The target was the HicB-like antitoxin of toxin-antitoxin system domain-containing protein.

Target sequence: MERNYTAFIFKDEGGYTVSFPDLPGCISVASTLDGAYSKARDVLPAYLDVMRAENMNIPEPTPYENVVLSEENSENFVAKVLAPAKMPGQMVRTNITIDSYLLEAIDRISTNRSAFFNELAEQEVKRRTAV

Starting minibinder, 76 residues: SARERAMRQIQILFAKLMARIPGLSEREVAEGFEELDRQAEAVIQANGGDPELRDSFRRMGREMRQEAREELRARQ

The two are predicted to dock like this:
């Protein structure tokens, strides 16, 4: 699933700062404007992965037209841009039935059942949905 | 790269602090930034005192503190 978060780009003394109003603490810096835009696109999915890994709530994006610039930041404002991100899935507890000998074999080659199943499922989903 | 990994470690520190701020007093926010500064300095030193990491941390920290001030002010 892909979502679009709004980023603001501001000028600072060392170049540019990028922040996401919906994602407090999702901040990056770059020396050039092109770099700032590229950083916004690269940083966002990595940040969302961190939020999921830390069990943080990932807020829904505010619609672009409803994201407003604070008066404190208006003087250094450079751009308001959309940054698409592939959303990390929420970890959902579910129950499955699996052959006991198969599970034992999995435990011998993996230290984390959930990671094993998620990696395998992702690979197989990609394989079955490949064009 | 080592620099990219170090930057990500620092970004995690920012994210964790910002997530806690709604439940913190003004004093606790200040203490949180002091702890974040110590933790980020450890990451920078582990990477040879990389001046680009240090500059990036300083600039991100300025924006972060502004975000925290806005949050504290909104409580009034």
């Amino acid at each position: 699933m892909e979502r679009n978060y709004t980023a603001f780009i501001f000028k600072d003394e060392g170049g540019y700062t990028v922040s996401f109003p919906d994602l407090p603490g999702c901040i990056s810096v770059a020396s050039t404007l092109d770099g700032a835009y590229s950083k916004a696109r690269d940083v966002l999915p990595a940040y969302l992965d961190v939020m999921r890994a830390e069990n943080m709530n990932i807020p829904e994006p505010t619609p672009y037209e409803n994201v407003v610039l604070s008066e404190e930041n208006s003087e250094n404002f450079v751009a308001k841009v959309l940054a698409p991100a592939k959303m990390p899935g929420q970890m959902v507890r579910t129950n499955i039935t699996i052959d006991s000998y198969l599970l034992e074999a999995i435990d011998r080659i993996s230290t984390n059942r959930s990671a094993f199943f998620n990696e395998l499922a992702e690979q197989e989903v990609k394989r079955r949905t490949a064009v | 790269s080592a620099r990219e990994r170090a930057m990500r470690q620092i970004q995690i520190l920012f994210a964790k602090l910002m997530a806690r701020i709604p439940g913190l007093s003004e004093r606790e926010v200040a203490e949180g930034f002091e702890e974040l500064d110590r933790q980020a300095e450890a990451v920078i030193q582990a990477n040879g005192g990389d001046p680009e990491l240090r500059d990036s941390f300083r600039r991100m920290g300025r924006e972060m503190r502004q975000e925290a001030r806005e949050e504290l002010r909104a409580r009034q």

The site spanned target strands, loops and a neighbouring helix. On binder helix 1, Ile12 and Ala15 rested against target Val50 and Tyr47, and Met18 met the target loop at Pro24 and Gly25. On binder helix 3, Met60, Glu63, Met64 and Glu67 gathered around target Ile27, while Arg58, Arg59 and Arg62 formed salt bridges with the acidic loop holding target Asp12 and Glu13.

Nothing here was measured: all structures and effects on binding are a model's predictions.

## Trial 1: F14Y

F14Y ranked about level with the start, which remained the running best. Phe14, on binder helix 1, only grazed target Gly25, and tyrosine did the same. Elsewhere, binder Gln11 gained a hydrogen bond to the backbone of target Ile27, while binder Met60 lost its packing against target Ser28. The added hydroxyl apparently offered little.

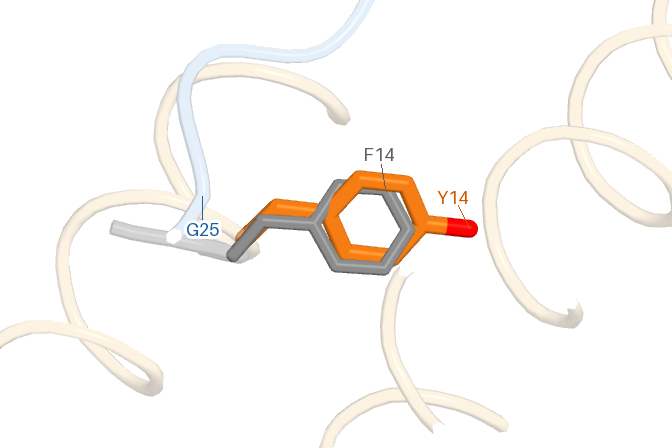
F14Y beside target Gly25, with the old side chain in gray, the new one in orange and the target in blue. Dashes in these pictures mark polar contacts in a single prediction; a bond that most other predictions lack is treated as absent in the text.

## Trial 2: F14I

With F14I, the design ranked far better and became the running best. Isoleucine settled against target Gly25, which both aromatic rings had only brushed, and binder Glu63 gained a hydrogen bond to target Ser19. Glycine leaves its backbone exposed, and a compact, branched side chain may have fitted that surface more closely than a rigid ring.

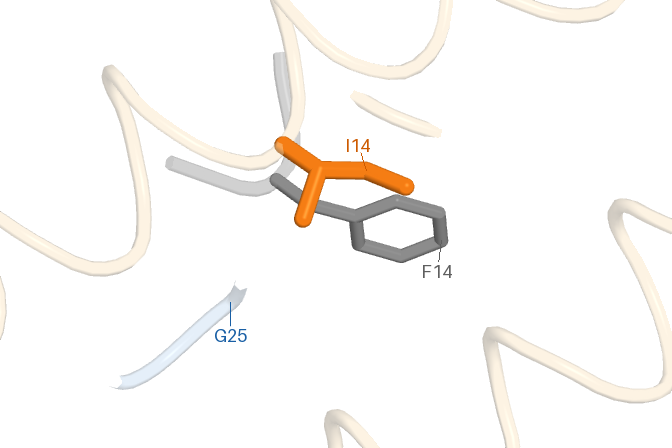
F14I shown with target Gly25.

## Trial 3: Q11V

The predicted effect of Q11V was strongly negative, and the substitution was dropped. Gln11, on binder helix 1, had lain loosely by target Ile27, Ser28 and Val43. With valine, the binder could not be placed reliably, so there were no new contacts to interpret. The position may have needed a longer or more polar side chain.

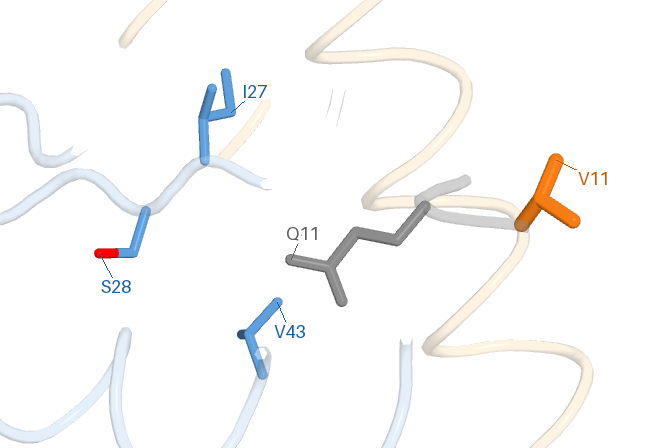
Q11V with target Ile27, Ser28 and Val43.

## Trial 4: M18L

M18L ranked worse than the running best and was set aside. Leucine on binder helix 1 met target Pro24 and Gly25 as methionine had, but the adjacent binder Ala19 lost contact with target Met56. Being branched and less flexible, leucine may have been harder to accommodate against the loop.

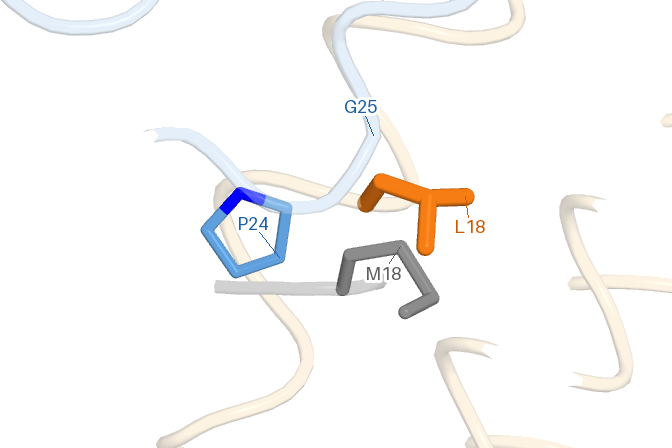
M18L beside target Pro24 and Gly25.

## Trial 5: R8A

R8A had a negative predicted effect and was not kept. Arg8, on binder helix 1, had skimmed target Ala46; alanine sat against Ala46 and Tyr47, and the binder shifted. Binder Arg5 reached target Val50, and binder Glu4 pressed against the likewise negative target Asp42. Meanwhile, binder Ile14 and Met18 lost their packing with target Gly25, as did binder Ala15 with target Tyr47. A closer approach at one end of the helix seemed to cost contacts farther along.

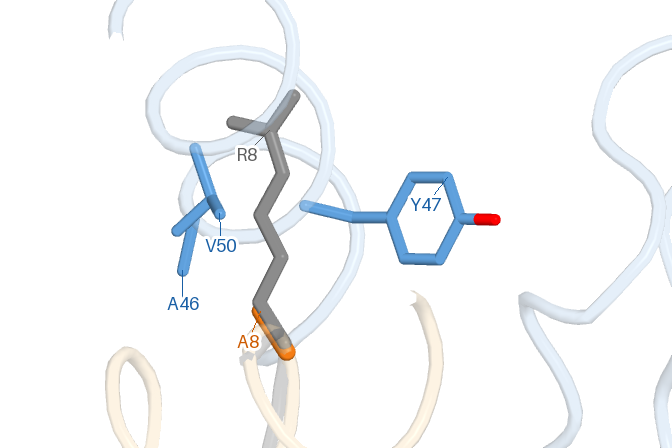
R8A with target Ala46, Tyr47 and Val50, the old binder laid onto the new pose.

## Trial 6: M60L

The M60L variant ranked far worse, so methionine stayed. Met60, on binder helix 3, had stretched across target Ile27, Ser28 and Val29, whereas leucine left the binder's placement uncertain. Both residues are hydrophobic, which suggested that methionine's slender, flexible shape mattered along this strand.

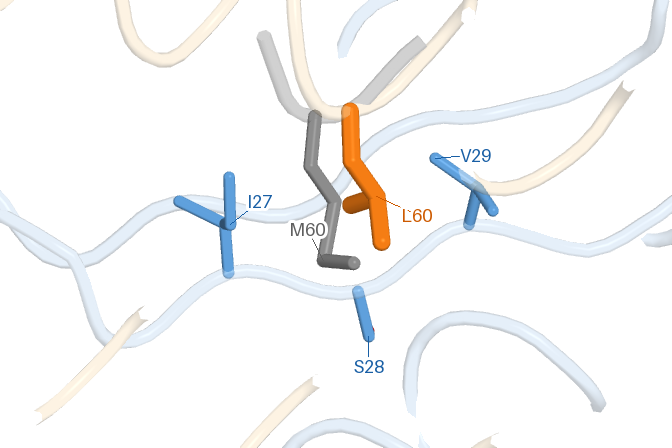
M60L with target Ile27, Ser28 and Val29.

## Trial 7: M18A

M18A ranked better and joined F14I in the running best. Binder Met18 had leaned on target Pro24 and Gly25, while alanine hardly reached them, so added contact did not explain the gain. Given the leucine result, bulk here may have been a burden. Alanine's strong preference for helices could also have helped.

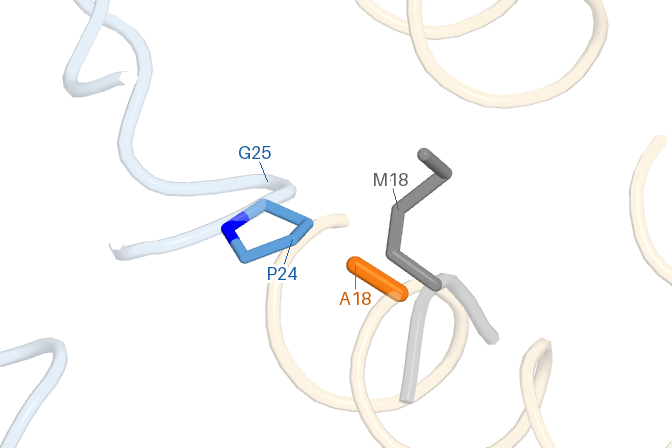
M18A next to target Pro24 and Gly25.

## Trial 8: S56H

For S56H the predicted effect was large and negative, and serine was retained. Ser56, on binder helix 3, had made only glancing contact with target Val29, and histidine packed against it. That extra contact did not account for the loss, although the ring may have been too bulky so near the strand.

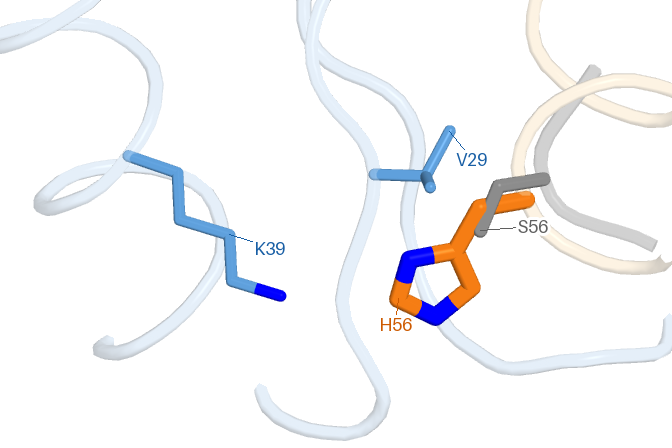
S56H with target Val29 and Lys39.

## Trial 9: Q66A

Q66A left the ranking essentially unchanged and was not adopted. In the running best, Gln66 on binder helix 3 lay against target Glu72 and hydrogen-bonded to target Asn73. Alanine kept the packing, and binder Glu63 took over as Asn73's partner, perhaps compensating. Binder Asp55 also came near target Glu13, another negative charge.

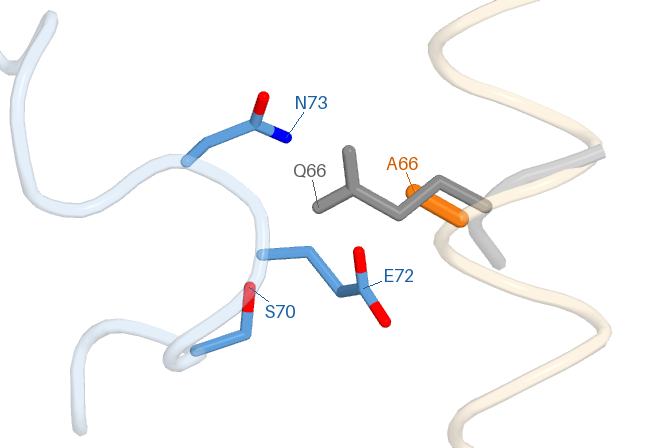
Q66A with target Ser70, Glu72 and Asn73.

## Trial 10: R58K

The predicted effect of R58K was roughly neutral, and the running best stood. Arg58, on binder helix 3, had formed a salt bridge with target Glu13, while lysine found no lasting partner. That bridge appeared dispensable, possibly because binder Arg62 also paired with Glu13.

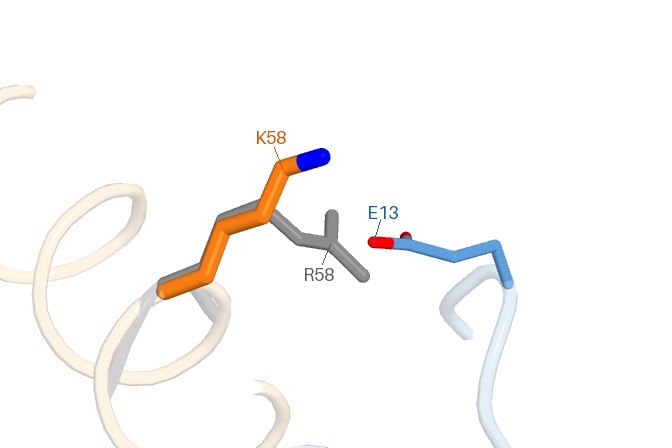
R58K shown with target Glu13.

## Trial 11: R59K

One residue along, R59K ranked worse and was discarded. Binder Arg59 had formed a salt bridge with target Asp12, packed against Asp12, Gly14 and Val29, and hydrogen-bonded to the target backbone at Tyr16 and Ala30. Lysine merely brushed target Asp12, Glu13 and Val29. Charge alone seemed insufficient, probably because an amine cannot bridge as widely as arginine's flat guanidinium group.

Binder Met60 and Glu67 also lost packing with target Ser28 and Ile27, respectively. Binder Gln11 gained a hydrogen bond to the target Ile27 backbone, and binder Asp55 approached the like charge of target Glu13.

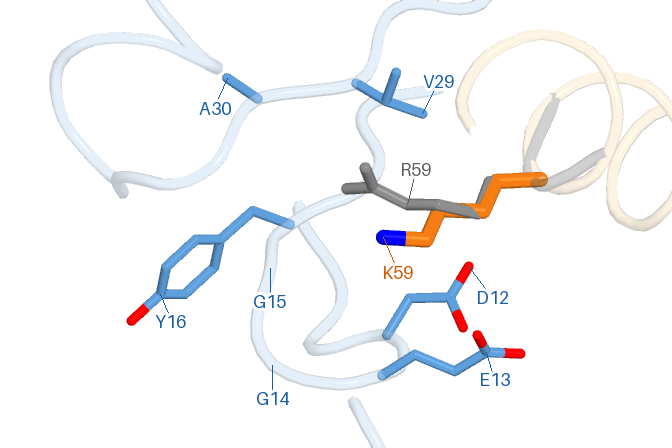
R59K with target Asp12 through Tyr16, Val29 and Ala30.

## Trial 12: R59N

R59N ranked far worse and was rejected. Where binder Arg59 had linked the target's acidic loop to the nearby strands, asparagine gave no dependable bound arrangement. Its amide can form hydrogen bonds, but it presumably lacked the reach and charge to replace arginine.

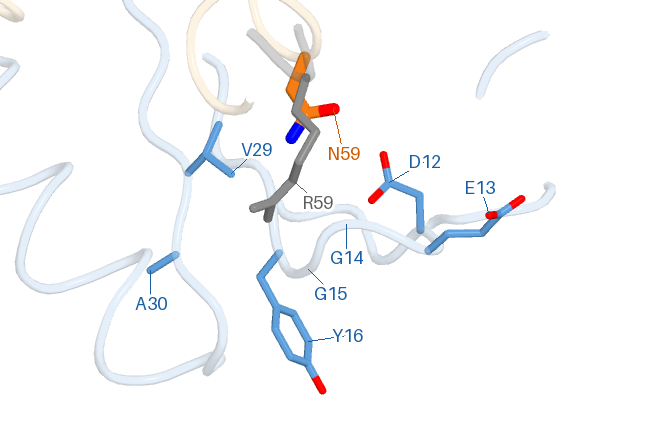
R59N beside target Asp12 through Tyr16, Val29 and Ala30.

## Trial 13: R59Y

A strongly negative predicted effect followed R59Y, leaving the running best as it was. The modelled complex was too uncertain to show what replaced the contacts of binder Arg59. Tyrosine is large but cannot form a salt bridge with target Asp12, so size did not appear to stand in for arginine's chemistry.

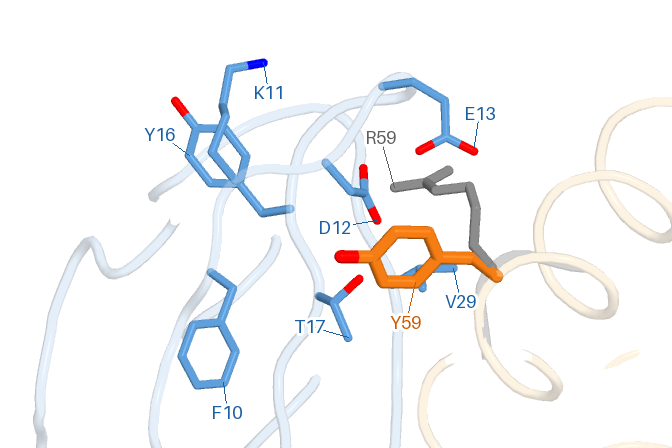
R59Y laid onto the earlier design's pose, with target residues including Asp12, Glu13, Tyr16 and Val29.

## Trial 14: M64Y

M64Y ranked about the same as the running best and was not carried forward. Tyrosine on binder helix 3 preserved methionine's contact with target Ile27 and also reached Gly25. Binder Gln11 gained a hydrogen bond to the target Ile27 backbone, and binder Ala19 met target Glu54. There seemed to be room for a ring, though the added contacts brought no clear benefit.

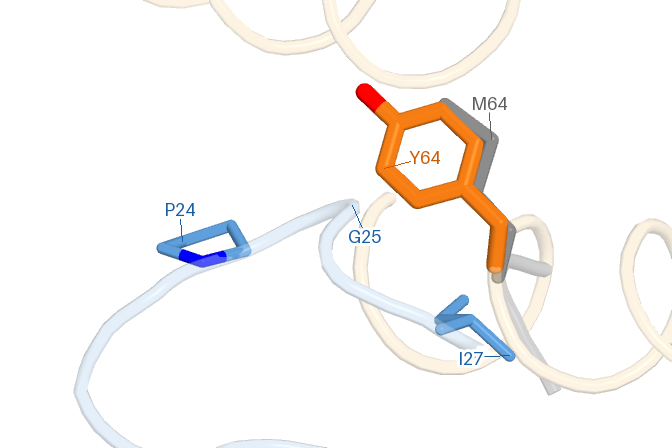
M64Y with target Pro24, Gly25 and Ile27.

## Trial 15: R59T

With R59T the design ranked far worse, and arginine stayed. No trustworthy placement of the binder emerged. Short, neutral threonine probably could not span the distance to target Asp12 or the Tyr16 and Ala30 backbone as binder Arg59 had, and it is also less suited to helices.

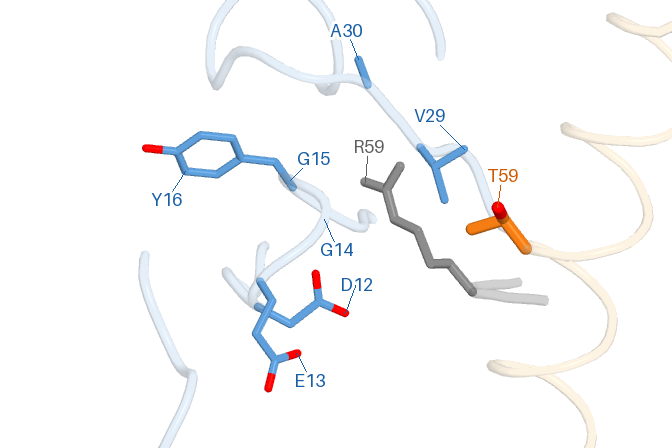
R59T shown with target Asp12 through Tyr16, Val29 and Ala30.

## Trial 16: M60Q

M60Q had a large negative predicted effect and was dropped. The packing of binder Met60 along target Ile27, Ser28 and Val29 gave way to an unreliable pose. Glutamine has roughly methionine's length but a polar tip. Together with M60L, this suggested that the strand required both shape and hydrophobicity.

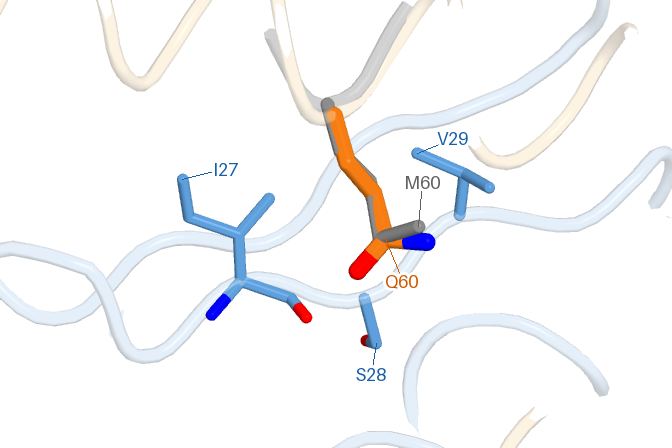
M60Q beside target Ile27, Ser28 and Val29.

## Trial 17: Q11E

Q11E ranked far better and entered the running best. Binder Gln11 had only lightly touched target Ile27, Ser28 and Val43. Glutamate packed against Ser28 and Val43, hydrogen-bonded to Ser28 and formed a salt bridge with target Lys39. The likely advantage was glutamine's reach combined with a complementary charge, neither of which valine had offered. Binder Ala19 also gained contact with target Glu54, while binder Arg8 came near the similarly positive Lys39.

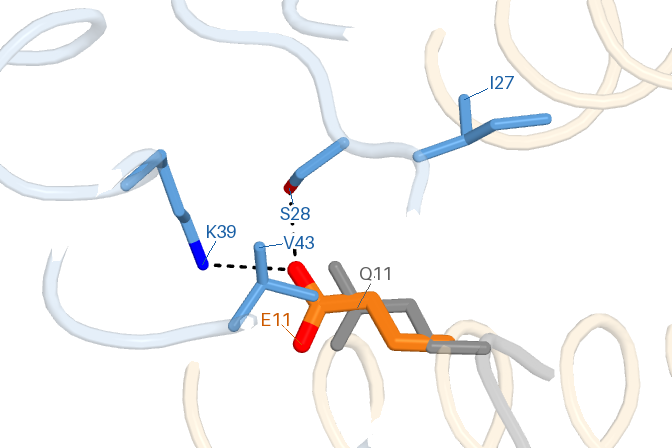
Q11E with target Ile27, Ser28, Lys39 and Val43.

## Trial 18: E70T

E70T made no appreciable difference to the ranking and was left out. Glu70, on binder helix 3, had sat close to target Glu72, which threonine scarcely touched. Removing the like-charge pairing may have mattered little because water screens charges at the rim of an interface.

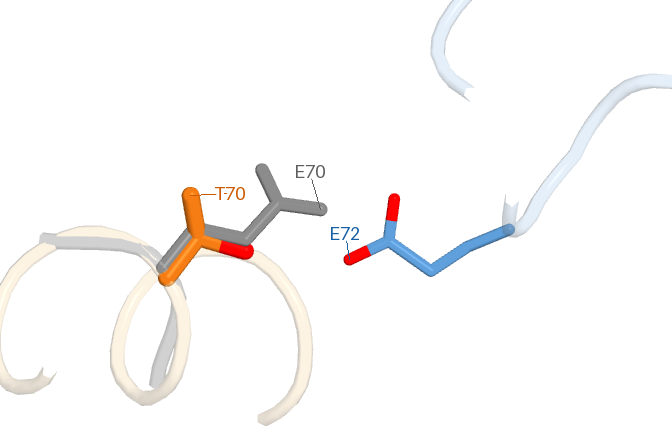
E70T beside target Glu72.

## The overall best design

The best design came from trial 17 and carried F14I, M18A and Q11E. It ranked far better than the start, and its interface was predicted with confidence.

Final sequence: SARERAMRQIEILIAKLAARIPGLSEREVAEGFEELDRQAEAVIQANGGDPELRDSFRRMGREMRQEAREELRARQ

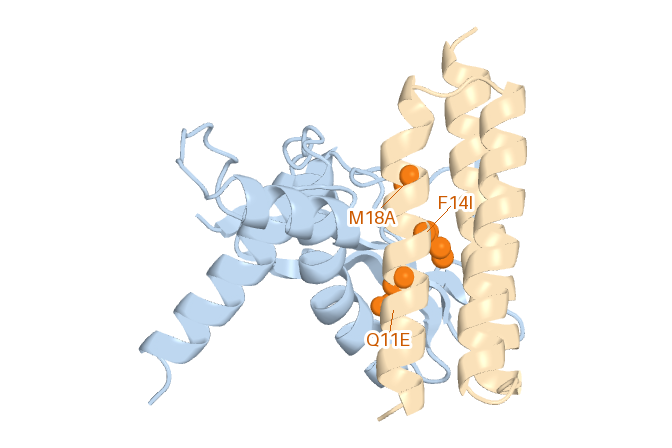
The final complex, with the target in pale blue, the binder in pale orange and the side chains changed by Q11E, F14I and M18A as orange spheres.

## What the predictions favored

On binder helix 3, the predictions favored arginine at 59, pairing with target Asp12 and bonding to the nearby backbone, and methionine at 60, lying along target Ile27 to Val29. Every replacement tried at either position ranked worse, even the conservative ones. Binder positions 58, 64, 66 and 70 each tolerated the substitution tested, without gain.

On binder helix 1, they favored glutamate at 11, facing target Lys39 and Ser28, a compact hydrophobic isoleucine at 14 against target Gly25, and a small alanine at 18. Binder Ile12 and Ala15 supplied nonpolar contact with target Val50 and Tyr47, though neither was varied.

Besides changes at 59 and 60, the binder choices to avoid were valine at 11, aromatic rings at 14, leucine at 18, histidine at 56 and alanine at 8. The last two made closer local contact yet ranked worse. Predicted binding to this target appeared to depend more on matching shape and charge at each position than on adding contact.